Researcher: This site asks a binder to cover hydrophobic side chains while also satisfying charged groups and exposed backbone. It belongs to an FAD-binding FR-type domain-containing protein from Photobacterium, and the binder is a nanobody.

Target: MERTITQSTTPFKFVSMEWLNAHTLSLKLQPERPYPYRAGQYLALPLPASQKSMPFSIASKPTLVEGQKGNDHAAIEIQIGGVLPNSDLALDIAQFRSHWLHQQSLFLGPAAGDAYFRETNNPITVIAGGSGFSYAKSVVLEALSQPDTSSITLYWGAKSLADLYEHEAMMALSKQHPQFEYVPVVESLSSKSKAKAGDATKLHQGKLLDIFFANTSLKEEQDIYLCGRYQMVQTAYQQIVAINPELANRVHSDALPPQSVREKNHV

Starting nanobody: QLQLVESGGGLVQAGGSLRLSCTASGSTIFMGWFRQGPGKEREFVASIDYGGRIIYYVDSVKGRFTISRDNAKNTLYLQMNSLKSEDTAVYYCAAIDDYFSGTFDHWGKGTRVTVSS

Modeller: All structures and outcomes here are computed, so they are plausible estimates rather than measurements. Numbering is sequential along each chain, not by an antibody scheme.

Researcher: G26S replaces a binder glycine that grazes target Tyr230. Is that better, worse or a tie?

Modeller: Worse, by prediction. No reliable pose emerges, so contacts cannot explain the loss.

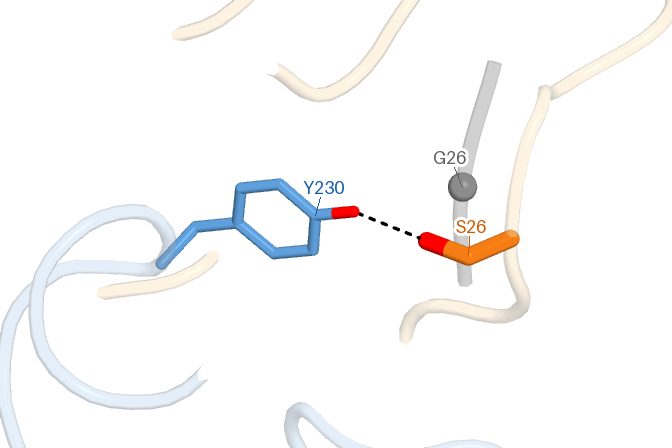
G26S beside target Tyr230, with the old side chain gray, the new one orange and target residues blue. Here and below, any dashes link polar atoms that lie close in one sampled model; the discussion ignores those that don't recur across predictions.

Researcher: T103L replaces a threonine in light contact with target Met54. Is binding lower or higher?

Modeller: Predicted binding is lower. The nanobody cannot be placed with confidence, leaving the cause open.

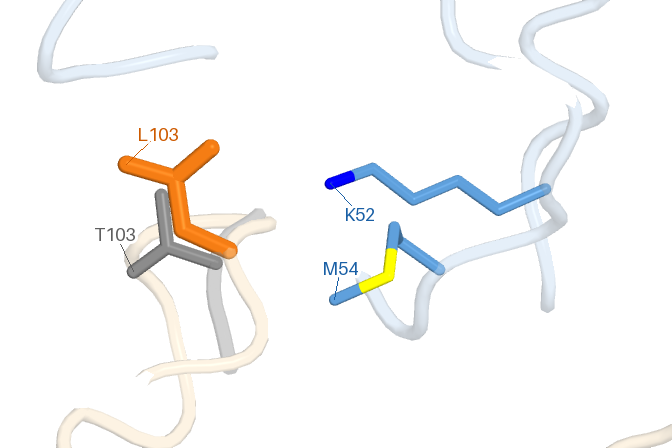
T103L near target Lys52 and Met54.

Researcher: T103P changes that same threonine, together with D97Y. Binder Asp97 forms a salt bridge with target Arg229 and hydrogen-bonds to the backbone of target Tyr230. How does the interaction change?

Modeller: The modelled interaction is diminished, with no dependable pose. Lost charge, added bulk or proline's rigidity could each contribute.

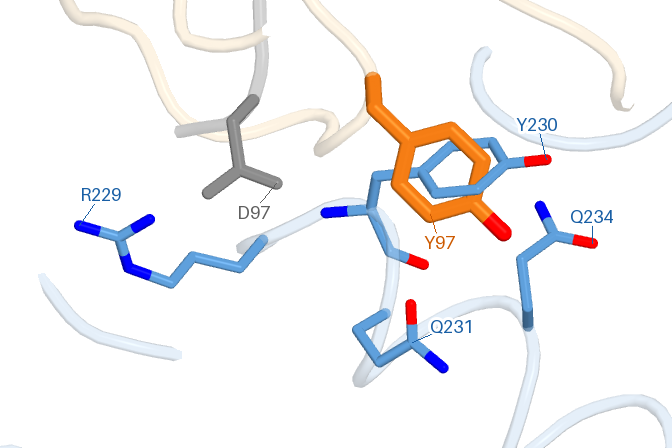
D97Y laid onto the earlier design's pose, near target Arg229 and Tyr230.

Researcher: G102Q adds a side chain where the binder's backbone hydrogen-bonds to target Lys52. How would you tag it?

Modeller: Predicted worse, again without a trustworthy pose. There may be little room for a side chain here. The starting design remains the current lead.

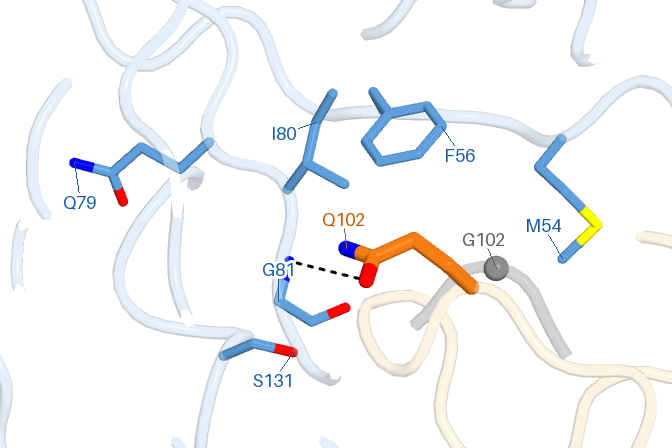
G102Q among target Met54, Phe56 and Gly81.

Researcher: D97S replaces the aspartate paired with target Arg229, while Y99L replaces a tyrosine resting on target Cys227. Does binding fall or rise?

Modeller: Neither; it is predicted to be essentially the same, so the pair is not kept. Binder Ser97 lies against target Tyr230, and the leucine meets target Tyr42, Pro55 and Asp254. Binder Ile96 also gains contact with target Met54. New packing may offset the lost salt bridge.

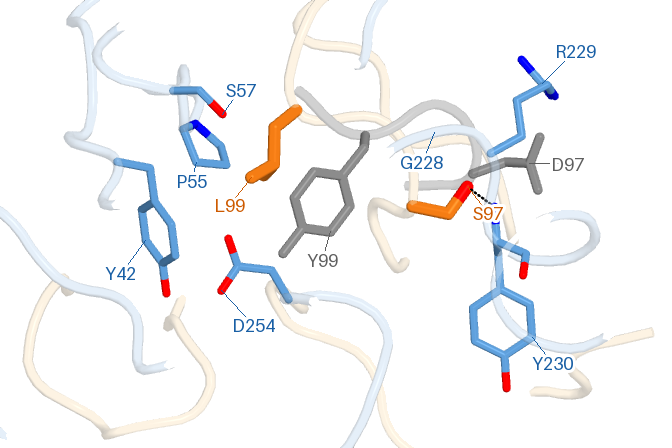
D97S and Y99L with target Tyr42, Pro55, Arg229, Tyr230 and Asp254.

Researcher: F100S removes a ring that sits against target Ser57. What happens to the interaction?

Modeller: It is greatly enhanced in the prediction, and this candidate becomes the current lead. Binder Ser100 makes a backbone-to-backbone hydrogen bond with target Gly81, and both touches and hydrogen-bonds to target Ser131. Binder Tyr99 trades target Cys227 for Tyr42 and Phe56, and binder Ile29 reaches target Ala255, although binder Asp97 loses its salt bridge. A small polar residue probably lets the loop settle against polar groups that the ring could not satisfy.

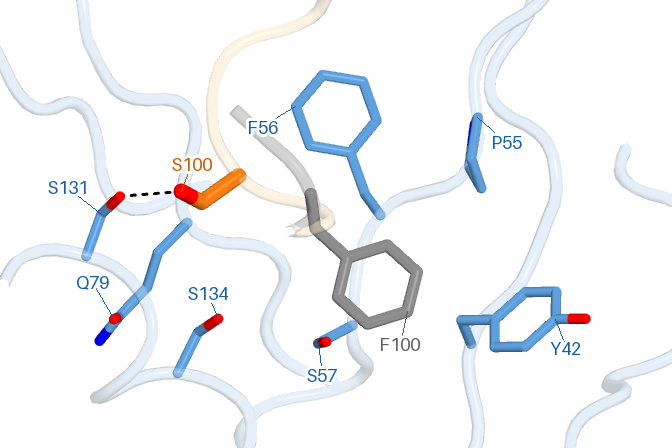
F100S among target Phe56, Ser57 and Ser131.

Researcher: F104Y adds a hydroxyl to a ring lying against target Met54. Better, worse or tied?

Modeller: Predicted better, so it joins F100S in the current lead. The tyrosine still lies against that methionine, and the contacts do not explain the gain.

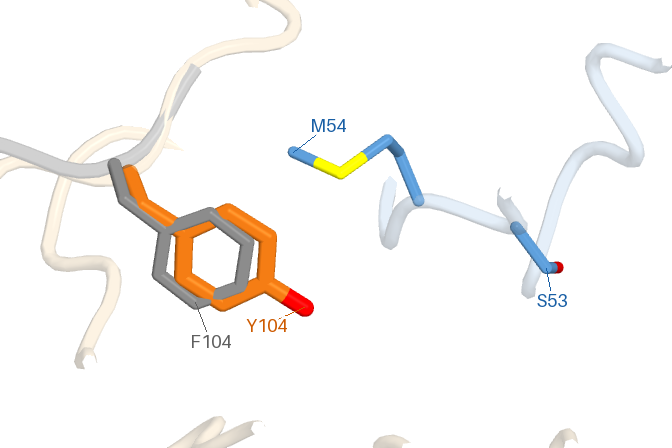
F104Y beside target Ser53 and Met54.

Researcher: I54Y replaces an isoleucine touching target Tyr42, Ala44 and Ala112, and S100N replaces the serine bonded to target Gly81 and Ser131. Is binding lower or higher?

Modeller: Lower, as computed. Binder Tyr54 spreads over more surface and hydrogen-bonds to the target backbone at Gly109 and Pro110. Binder Asn100 keeps the serine's partners and adds bonds to target Pro55 and Ser57. However, binder Tyr99 shifts back to target Cys227, losing target Tyr42, Phe56 and its backbone bond to Ser57. The larger residues may gain contacts at that tyrosine's expense, though neither can be blamed alone.

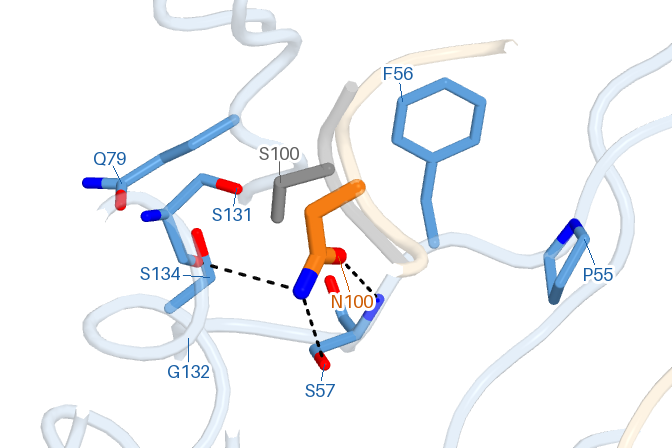
S100N among target Pro55, Phe56, Ser57 and Ser131.

Researcher: I54V shortens that same isoleucine, while Y50I removes a ring resting on target Pro258. How is the interaction altered?

Modeller: It is expected to weaken. Binder Ile50 only skims target Tyr42, Asp254 and Leu256, and binder Val54 scarcely reaches the isoleucine's partners. Packing between binder Ile96 and target Met54 also goes, as does that between binder Asp97 and target Tyr230. The smaller pair probably leaves the interface underfilled.

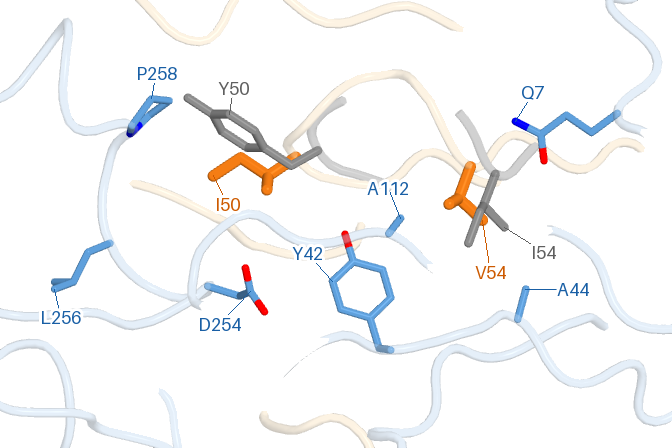
Y50I and I54V with target Tyr42, Ala44, Ala112 and Pro258.

Researcher: D49F replaces an aspartate that touches and hydrogen-bonds to target Tyr42. Which tag applies?

Modeller: Far worse in the prediction, with no reliable pose. Phenylalanine cannot make that side-chain hydrogen bond and may crowd the site.

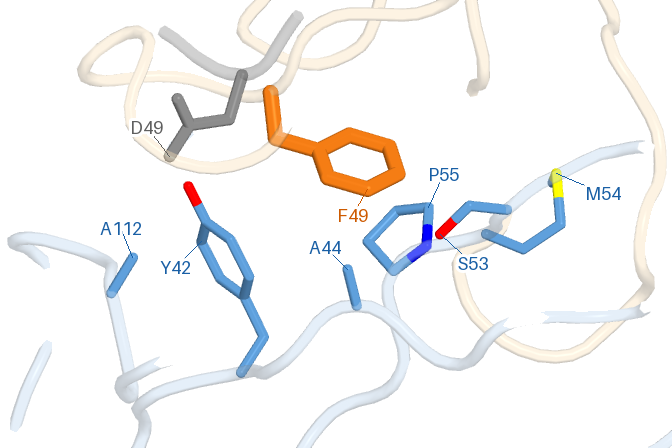
D49F near target Tyr42, Ala44 and Pro55.

Researcher: S27F replaces a serine against target Pro257. With it comes D97T, whose aspartate in the current lead again forms a salt bridge with target Arg229 and bonds to the backbone of target Tyr230. Does binding go down or up?

Modeller: Predicted binding drops sharply. Binder Phe27 covers target Ala255 through Pro258, and its backbone bonds to target Tyr230. Binder Thr97 merely rests against that tyrosine, and binder Tyr99 loses its backbone bond to target Ser57. The added packing apparently fails to repay the lost polar contacts, but the two substitutions cannot be separated.

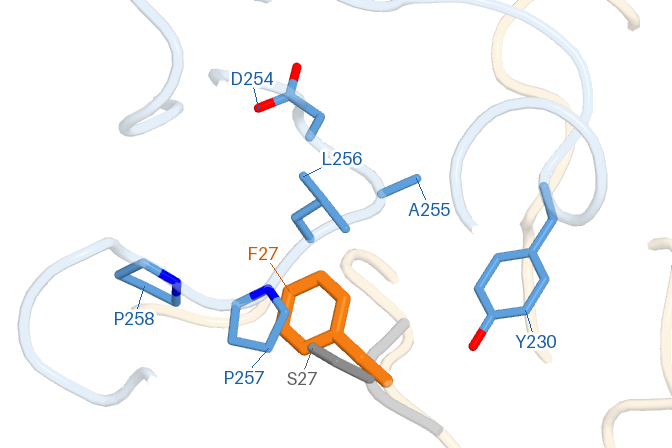
S27F near target Tyr230, Leu256, Pro257 and Pro258.

Researcher: D98E lengthens an aspartate that hydrogen-bonds to target Ser131. What does that do to the interaction?

Modeller: It diminishes the predicted interaction. The glutamate keeps that bond and adds one to the backbone of target Gly132, so the contacts give no clear reason. A longer, more flexible acid may be costlier to hold in place.

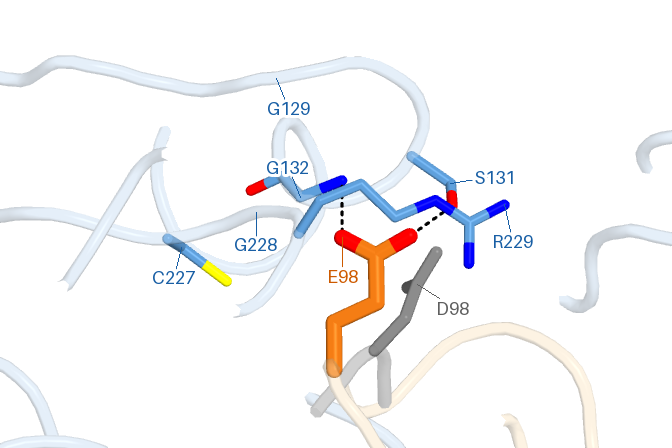
D98E near target Ser131 and Gly132.

Researcher: Y50K puts lysine in place of the ring on target Pro258. Better, worse or a tie?

Modeller: Much worse, as modelled. The lysine hydrogen-bonds to the target backbone at Asp254 and Leu256, but the proline contact is gone. Aromatic rings stack well on proline, and bonds from a flexible, charged side chain are probably a poor exchange.

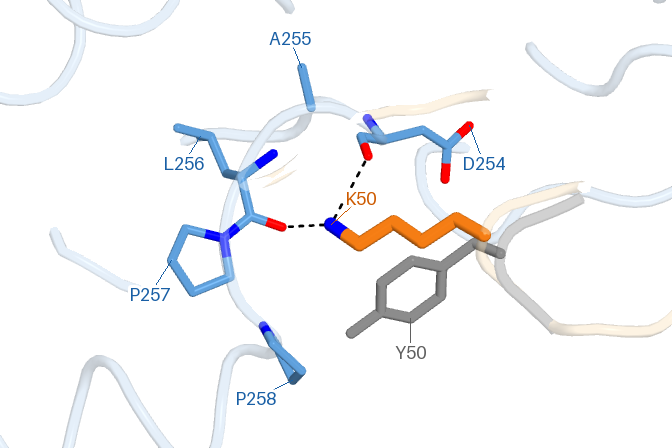
Y50K beside target Asp254, Leu256 and Pro258.

Researcher: D98T replaces the aspartate bonded to target Ser131 with a neutral residue. Is binding lower or higher?

Modeller: Neither; computed binding is about the same, and the current lead stands. The threonine rests against target Cys227 and Gly228, which may compensate for the missing hydrogen bond.

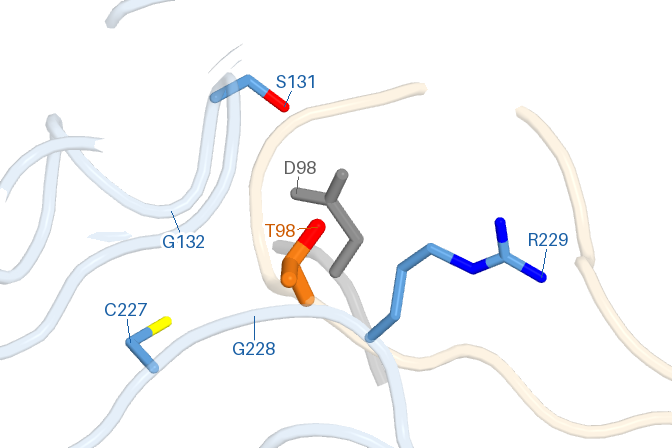
D98T near target Ser131, Cys227 and Gly228.

Researcher: I29P replaces an isoleucine touching target Asp254 and Ala255. Alongside it, Y99L replaces the tyrosine that contacts target Tyr42, Pro55 and Phe56 and pairs backbones with target Ser57. How does the interaction respond?

Modeller: The predicted interaction is enhanced, and both substitutions are kept. Binder Pro29 stays against target Asp254. Binder Leu99 retains target Tyr42, Pro55 and the backbone bond, exchanging target Phe56 for Asp254, while binder Ile96 leaves target Met54. Proline may steady its loop, or leucine may fit more comfortably; neither earns the credit alone.

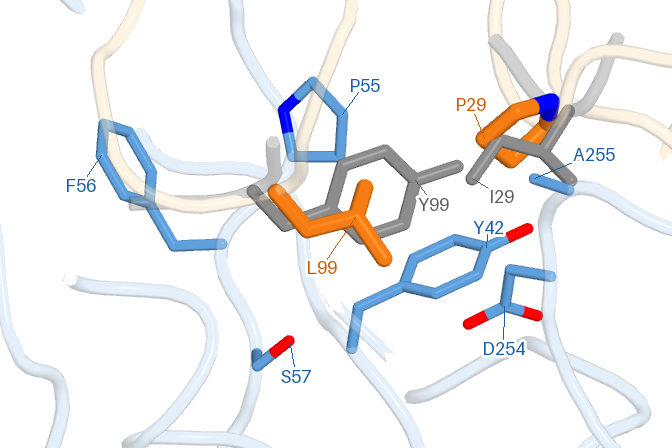
I29P and Y99L with target Tyr42, Pro55, Ser57 and Asp254.

Researcher: Which design is best overall?

Modeller: The one carrying I29P, Y99L, F100S and F104Y. It is predicted to bind far better than the starting nanobody, with a confidently modelled interface.

Final nanobody: QLQLVESGGGLVQAGGSLRLSCTASGSTPFMGWFRQGPGKEREFVASIDYGGRIIYYVDSVKGRFTISRDNAKNTLYLQMNSLKSEDTAVYYCAAIDDLSSGTYDHWGKGTRVTVSS

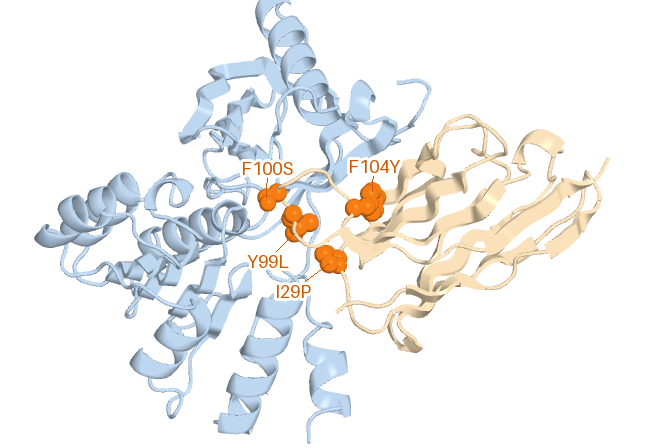
The whole complex, with the target pale blue, the binder pale orange and the side chains changed from the start as orange spheres.

Researcher: What does this target want from a binder?

Modeller: The predictions favor a small polar residue at binder position 100, close to target Gly81 and Ser131. Next to it, they favor a hydrophobic residue at 99 that covers target Tyr42 and Pro55 and pairs backbones with target Ser57; leucine does well there alongside binder Pro29. They also favor binder Tyr50 on target Pro258, binder Tyr104 on target Met54, and binder Asp49 and Ile54 around target Tyr42. Binder Asp97 suits target Arg229, although its replacements all come in pairs, and binder position 98 accepts a short residue, acidic or neutral.

On the binder, the predictions discourage bulk at 49, loss of the ring at 50, a longer acid at 98, and disturbing Gly26, Gly102 or Thr103. Extra contacts alone do not ensure better predicted binding, particularly when existing backbone bonds are lost along the way.